# An antibody Fv against a Halocynthiibacter thioredoxin family protein

The target was a thioredoxin family protein from Halocynthiibacter, possibly a single domain of it. All structures and outcomes described here were computed, not measured.

Target sequence: MKRRDFIAGAILAVSLPFAAISGETVEYKPGLVDEALAEGKTVFVDFGTDWCTTCAAQKRAVEALRDENPAYDDAITFVYVNWDQYSKDALSKRLKIPRRSVLVALRGNTEIGRVTLGTSKKEIKALLDAALASS

Starting Fv: VH: EVKLVESGGGLVKPGGSLKLSCAASGFTISSTAISWVRQTPEKRLEWVATISIDGSTTYSLDSVKGRFTFFRDNARNTLYLQMSSLRSEDTAMYFCSRLDDDKGLVYWGQGTLVTVSS VL: DVLMTQTPLSLPVGLGDQASISCRSSQSLLRYEDYIFLEWYLQKPGQSPKLLIYKASNRASGVPDRFSGSGSGTDFTLKISRVEAEDLGVYYCFQNLQPPFTFGGGTKLEIK

Backbone model:
Amino acid sequence: MKRRDFIAGAILAVSLPFAAISGETVEYKPGLVDEALAEGKTVFVDFGTDWCTTCAAQKRAVEALRDENPAYDDAITFVYVNWDQYSKDALSKRLKIPRRSVLVALRGNTEIGRVTLGTSKKEIKALLDAALASS
Amino acid sequence: EVKLVESGGGLVKPGGSLKLSCAASGFTISSTAISWVRQTPEKRLEWVATISIDGSTTYSLDSVKGRFTFFRDNARNTLYLQMSSLRSEDTAMYFCSRLDDDKGLVYWGQGTLVTVSS
Amino acid sequence: DVLMTQTPLSLPVGLGDQASISCRSSQSLLRYEDYIFLEWYLQKPGQSPKLLIYKASNRASGVPDRFSGSGSGTDFTLKISRVEAEDLGVYYCFQNLQPPFTFGGGTKLEIK
Repeated sequence: MKRRDFIAGAILAVSLPFAAISGETVEYKPGLVDEALAEGKTVFVDFGTDWCTTCAAQKRAVEALRDENPAYDDAITFVYVNWDQYSKDALSKRLKIPRRSVLVALRGNTEIGRVTLGTSKKEIKALLDAALASS
Repeated sequence: EVKLVESGGGLVKPGGSLKLSCAASGFTISSTAISWVRQTPEKRLEWVATISIDGSTTYSLDSVKGRFTFFRDNARNTLYLQMSSLRSEDTAMYFCSRLDDDKGLVYWGQGTLVTVSS
Repeated sequence: DVLMTQTPLSLPVGLGDQASISCRSSQSLLRYEDYIFLEWYLQKPGQSPKLLIYKASNRASGVPDRFSGSGSGTDFTLKISRVEAEDLGVYYCFQNLQPPFTFGGGTKLEIK
């Protein structure tokens, strides 16, 4: 295995990583999560609503953690699912999402873990770290 | 001690306007969702609106959309409800309440009365 | 919209009696196993409503154990095992599943 072949191509491609990667969270549409999983991506899904206090606290913790460690954005695709709109959607049904304020990490056909109602930075970091390790 | 105090109610003619206040103490409104709930003269309770934590989104009854506008003033720890184009069916005691998405409407103010009459 | 129907509208009781109040929703308030989007509130005379029960059966802080909630899906019951004078007022069920959030029509618990 030649080290130079990986370095030359990877370094130049990585030198343009600013292309709107940091802090991005994709708004869900039906099929989006399944497509990302089929492409081999690790997906972190926020099932929430805009009025939900616990959802907002979870979102702040996730944003703070992403700001502190850019590796999350490099390895993980972040998706927001409005649970008021999509609670009966195929994704929500398959994952049996029982309420708003649920964070779920997914890869392939596996659920890495979830946080239900928890808002602590420590608990949410544990889920992000597990997702990162699976990447 | 957590407290919510509504004010600004009164008597107004149909088509008129009022501005209600919901002053909070014992907690910071910038970290919570606040709902408006009204109680009709028939003692029915009706959820009116919930304002998102950052104030950017309001969920409300269709019947009040375009007539009721909601603001946060985090510096004054106060939520406002600007009512316009008032109708007789808007007559109610108006409460604000702190919404906990796990435990519901946990703290309620004492209410402020709005009467819409000719 | 989720319609909430309470019965009875008025419930006269003697002090020390058991009371039972029914609430029905037009849609299931259970999506999966653990969370039921049903709450009960009490409004005592001259007061604001106060949370009694959340998740159909969980008593809020400070609520005596003579209050119990039960039910799932679309049918819910609030029971008061031994009515005391402080329990008199109007009871409301409430769904917090989806906007618009809705209350039942209320049940007035009053002295015979």

Numbering runs sequentially along each chain. Antibody residues are labelled VH or VL, and all others belong to the target.

In the starting model, VH CDR-H2 lay against Asp50, Trp51, Thr53 and Ala56. From CDR-H3, VH Asp101 hydrogen-bonded to Thr54 and Ser101 and formed a salt bridge with Arg99. The VL loops covered Trp83 and the stretch from Lys96 to Arg100, while VL Phe101 touched Trp51. Each mutant was compared with its parent, the best design up to that point.

## The loop around Arg99

The first mutant, VL Arg31→Leu with VL Tyr35→Asp, ranked about level with the parent and was not kept. Leucine preserved the contact with Trp83 and added Pro98. Aspartate traded tyrosine's packing and hydrogen bond with Arg99 for a salt bridge. However, VL Phe37 lost Trp83, and VL Lys55 now lay near the like-charged Arg99, so gains and losses may have cancelled.

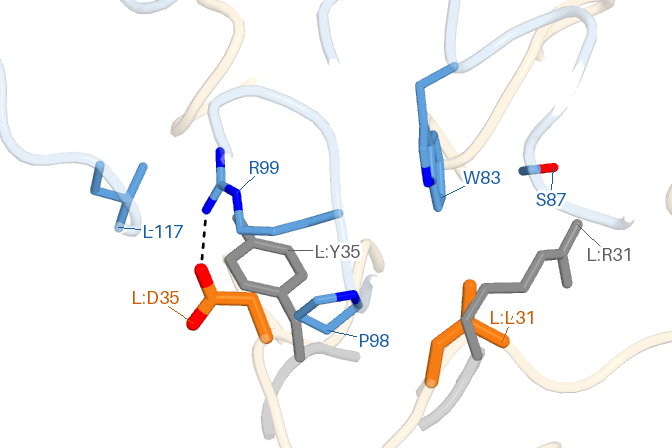
VL Arg31→Leu and VL Tyr35→Asp near Trp83, Pro98 and Arg99, with old side chains gray, new ones orange and target residues blue. These views use one predicted model apiece and draw its polar contacts as dashes; the text goes by what most predictions agree on, which may be fewer bonds.

VH Ser52→Gln with VH Asp101→Trp ranked far lower. The serine had rested on Asp50, and the aspartate had linked Trp51, Cys52 and Thr54 with Arg99 to Ser101. No reliable pose emerged, so the explanation is an inference: a bulky, neutral ring probably could not replace a small acid in such a polar spot.

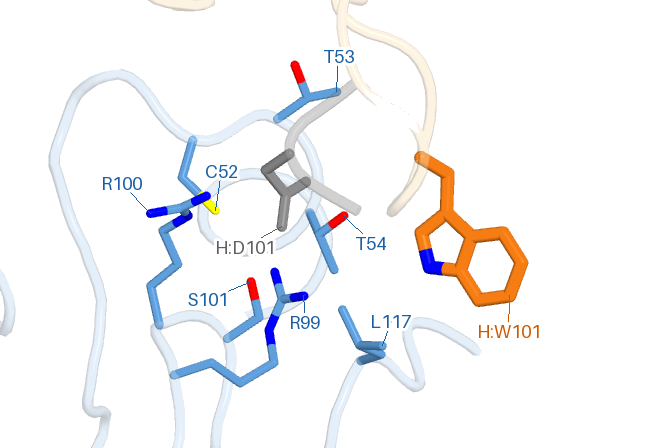
VH Asp101→Trp laid onto the parent's pose, near Cys52, Thr54, Arg99 and Ser101.

## The patches at Arg60, Trp83 and Trp51

Combining VH Ser31→Gln with VL Arg31→Met outperformed the parent in silico, and this mutant became the new parent. Serine had only grazed Thr53, whereas the longer glutamine reached Arg60, packing against it and forming a hydrogen bond. Methionine laid its flexible, nonpolar chain on both Trp83 and Pro98. Leucine had made those contacts in a mutant with no net gain, which hints at a role for the glutamine, but neither swap was tested alone.

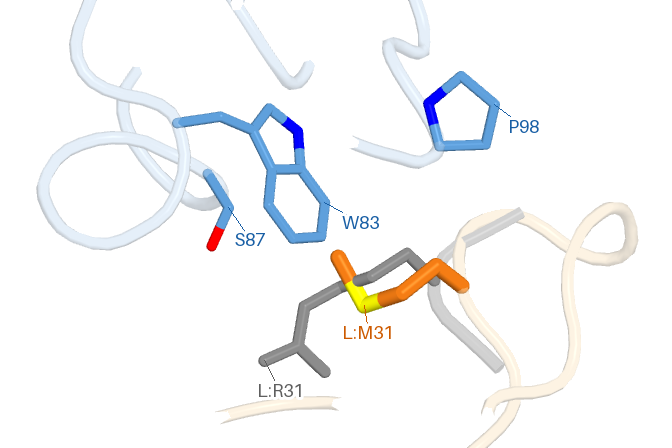
VL Arg31→Met beside Trp83, Ser87 and Pro98.

A mutant carrying VH Ala33→Val, VH Thr50→Trp, VL Asp34→Asn and VL Phe37→Ser was far inferior by the score. Both enlarged VH residues still touched Trp51, but valine lost alanine's backbone hydrogen bond to Thr53. The asparagine no longer held Pro98, and serine gave up the ring's packing on Trp83 and Arg99. Crowding on one side and lost packing on the other may both have contributed.

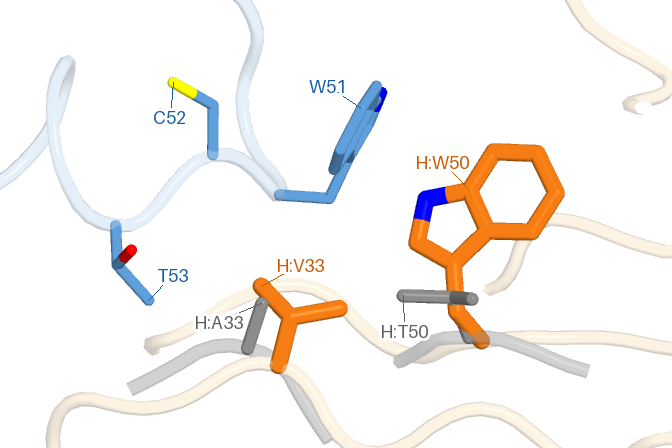
VH Ala33→Val and VH Thr50→Trp beside Trp51, Cys52 and Thr53.

With VL Tyr32→Phe and VL Phe101→Leu, the design ranked lower. Lacking the hydroxyl, VL Phe32 lost the hydrogen bond to the Ser87 backbone and also left Pro98, though it stayed on Lys93, Lys96 and Ile97. VL Leu101 made no steady contact where phenylalanine had met Trp51, suggesting that the ring's reach mattered.

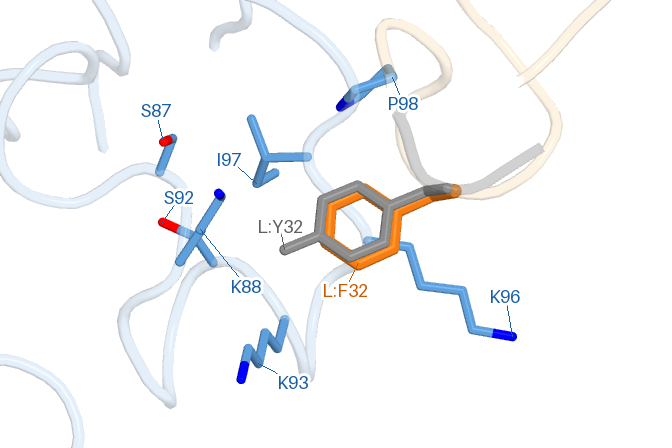
VL Tyr32→Phe among Ser87, Lys93, Lys96, Ile97 and Pro98.

## CDR-H2 and CDR-H3, from Asp50 to Ser101

VH Ser52→Leu plus VH Asp101→Thr underperformed badly in silico, and no dependable pose was found. Leucine replaced the small polar residue next to Asp50 with a greasy one. Threonine is compact and can hydrogen-bond, but it has no charge to pair with Arg99, so small size alone may not have sufficed.

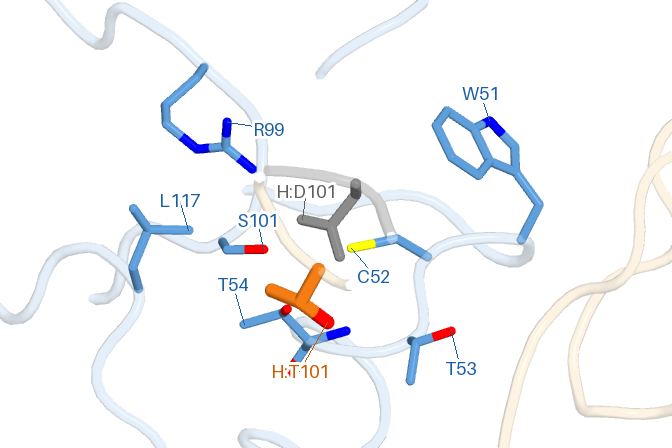
VH Asp101→Thr laid onto the parent's pose, near Cys52, Thr54, Arg99 and Ser101.

Pairing VH Tyr59→Leu with VH Asp101→Gly also ranked far lower and left the pose uncertain. The tyrosine had hydrogen-bonded to Asp50 and packed on both Asp50 and Trp51. Leucine has no hydroxyl and glycine no side chain, so the mutant presumably lost polar anchors in both loops.

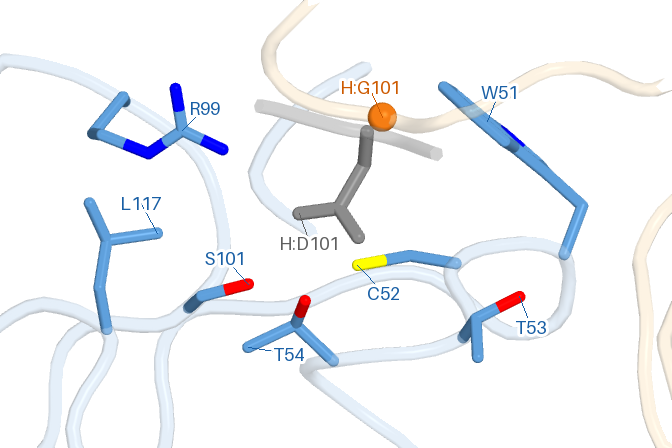
VH Asp101→Gly with Cys52, Thr54, Arg99 and Ser101.

## The rim at Lys93, Lys96 and Pro98

The mutant with VH Ser52→Gln, VL Tyr32→Arg, VL Asp34→Asn and VL Gln98→Arg was inferior by the score. VH Gln52 touched Thr53 instead of Asp50, and VH Gln31 lost Arg60. VL Arg32 hydrogen-bonded to the backbones of Ser87 and Ile97, but both it and VL Asn34 lost Pro98. VL Arg98 merely brushed Trp51, as the glutamine had brushed Arg100. Extra positive charge probably suited this basic surface poorly. The pose survived with VH Gln52, which points toward the tryptophan in that swap's earlier pairing.

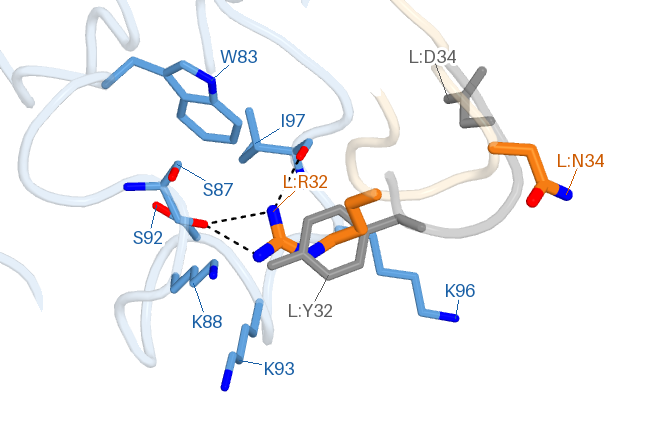
VL Tyr32→Arg and VL Asp34→Asn near Ser87, Lys93, Lys96 and Ile97.

VH Ala33→Gly together with VL Tyr35→Glu ranked higher and was carried forward. Glycine gave up packing on Trp51 but kept the backbone hydrogen bond to Thr53. Glutamate retained tyrosine's packing on Pro98 and Arg99 and added a salt bridge to Arg99. The shorter aspartate had formed that bridge without the packing, so length may have helped. The gain came although VH Gln31 lost its hydrogen bond to Arg60 and VL Lys55 again lay close to Arg99.

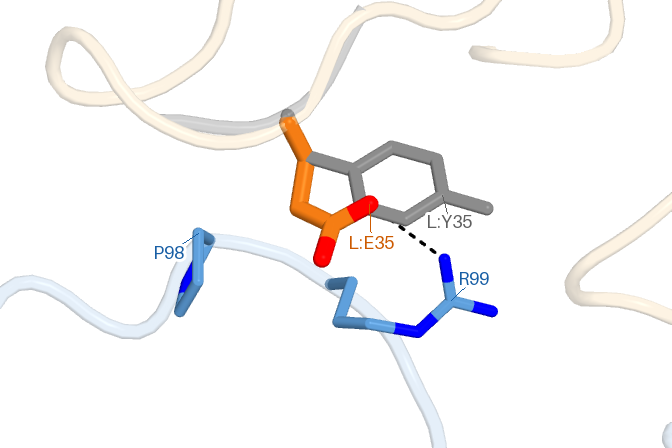
VL Tyr35→Glu beside Pro98 and Arg99.

## Around Asp50, Thr53 and Arg100

Introducing VH Ser52→Arg and VL Asp34→Lys gave a design that underperformed the new parent in silico. The arginine stayed on Asp50 and gained a salt bridge, but VH Tyr59 lost its hydrogen bond and packing there. The lysine still touched Pro98, while reversing a charge near the target's basic loop. A new salt bridge may be a poor bargain when it displaces an existing partner.

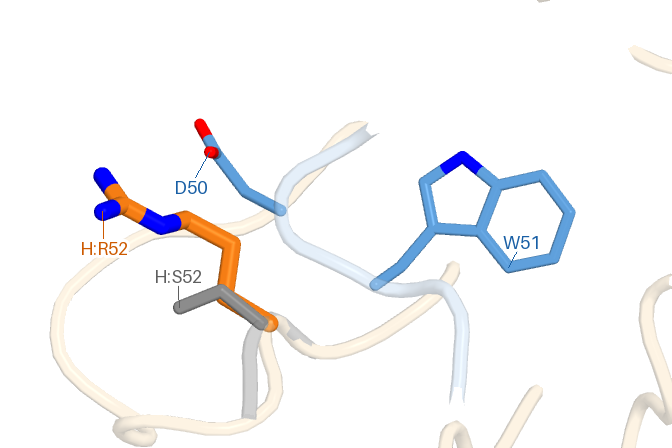
VH Ser52→Arg beside Asp50 and Trp51.

A mutant with VH Gly33→Glu, VH Ser52→Gln, VH Leu99→Tyr and VH Asp101→Tyr ranked far below the parent. No credible pose was obtained. The original residues had contacted the segment from Asp50 to Thr54, with the glycine and leucine forming backbone hydrogen bonds to Thr53. Every replacement was larger, so crowding plausibly compounded the loss of the acid facing Arg99.

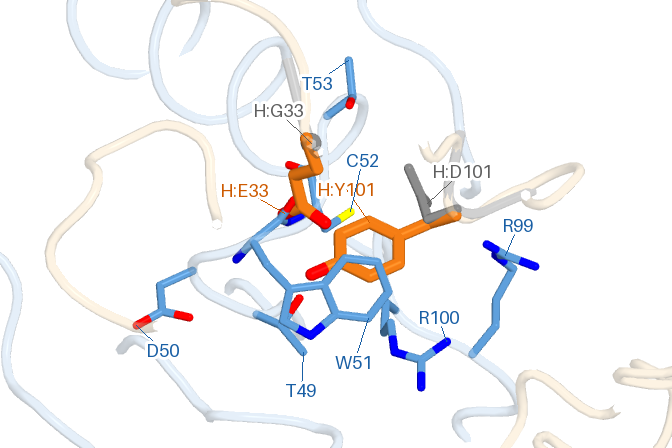
VH Asp101→Tyr and VH Gly33→Glu laid onto the parent's pose, near Trp51, Thr53, Arg99 and Arg100.

VH Gln31→Glu with VL Phe37→Gln proved far inferior by the score. Although opposite in charge to Arg60, the glutamate left it and only skimmed Thr53. VL Gln37 hydrogen-bonded to Arg100 but abandoned the packing on Trp83 and Arg99. The backbone hydrogen bonds from VH Gly33 and VH Leu99 to Thr53 also disappeared. As with serine, a polar residue seemed a poor substitute for the VL Phe37 ring.

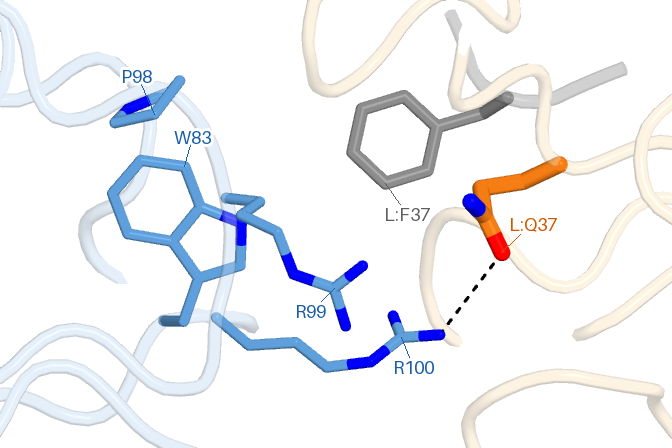
VL Phe37→Gln near Trp83, Pro98, Arg99 and Arg100.

## CDR-H3 and the neighbouring VL loops

The combination of VH Asp101→Asn and VL Phe101→Leu ranked lower. Asparagine, similar in shape to aspartate, kept Cys52 and Ser101 and engaged Arg100. It lost Trp51, the hydrogen bonds to Thr54 and the salt bridge to Arg99. Leucine again failed to hold Trp51. This milder drop, with a pose retained, suggested that aspartate's shape mattered as well as its charge.

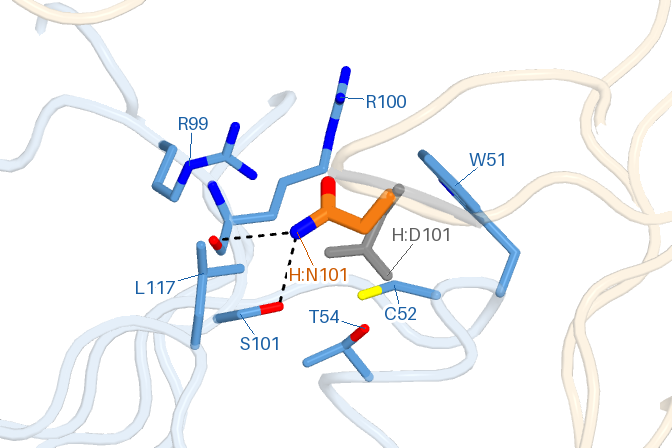
VH Asp101→Asn among Cys52, Thr54, Arg99, Arg100 and Ser101.

A mutant with VH Gly33→Ala, VH Asp102→Glu, VL Tyr32→Met and VL Asn96→Asp was superior by the score and replaced the parent. The restored alanine kept the backbone hydrogen bond to Thr53, the glutamate stayed on Leu117, and VL Asp96 kept the backbone hydrogen bond to Arg100. Methionine held Lys93, Lys96 and Pro98 but lost Ser87 and Ile97.

Nearby, VH Asp101 gained packing and a salt bridge with Arg100 while losing its hydrogen bonds to Thr54. Added negative charge near Arg100 may have helped, but that bridge had also appeared in lower-ranked mutants, so the contacts did not fully explain the gain.

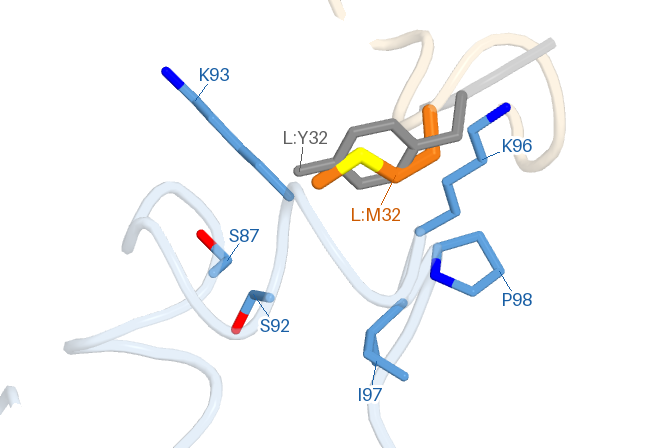
VL Tyr32→Met near Lys93, Lys96, Ile97 and Pro98.

## The resulting complex

That mutant was the best overall, ranking far higher than the start, with a confidently predicted interface. It carried VH Ser31→Gln and Asp102→Glu, along with VL Arg31→Met, Tyr32→Met, Tyr35→Glu and Asn96→Asp.

Final Fv: VH: EVKLVESGGGLVKPGGSLKLSCAASGFTISQTAISWVRQTPEKRLEWVATISIDGSTTYSLDSVKGRFTFFRDNARNTLYLQMSSLRSEDTAMYFCSRLDDEKGLVYWGQGTLVTVSS VL: DVLMTQTPLSLPVGLGDQASISCRSSQSLLMMEDEIFLEWYLQKPGQSPKLLIYKASNRASGVPDRFSGSGSGTDFTLKISRVEAEDLGVYYCFQDLQPPFTFGGGTKLEIK

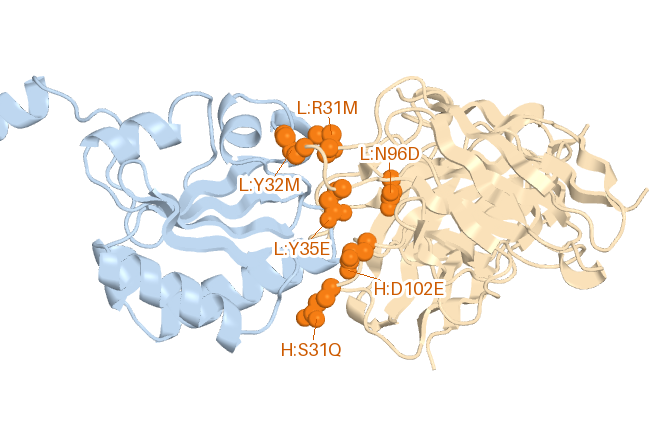
The whole final complex, with the target pale blue, the Fv pale orange and side chains that differ from the start as orange spheres.

## What this target wants from a binder

Because swaps always came in groups, these preferences are inferred. The predictions favored acids facing Arg99 and Arg100, above all aspartate at VH 101, supported by glutamate at VL 35. They favored aromatic rings at VL 37 against Trp83 and Arg99, at VL 101 against Trp51, and at VH 59, where tyrosine also hydrogen-bonded to Asp50.

Small residues suited VH 33 and VH 52, close to the target's Asp50 to Thr53 segment. At the edges, glutamine at VH 31 reached Arg60, and methionines at VL 31 and VL 32 covered Pro98 and its surroundings.

The predictions disfavored replacing VH Asp101, adding bulk around Trp51, removing those aromatic rings, and putting positive charge or giving up VL Asp34 beside the target's basic loop.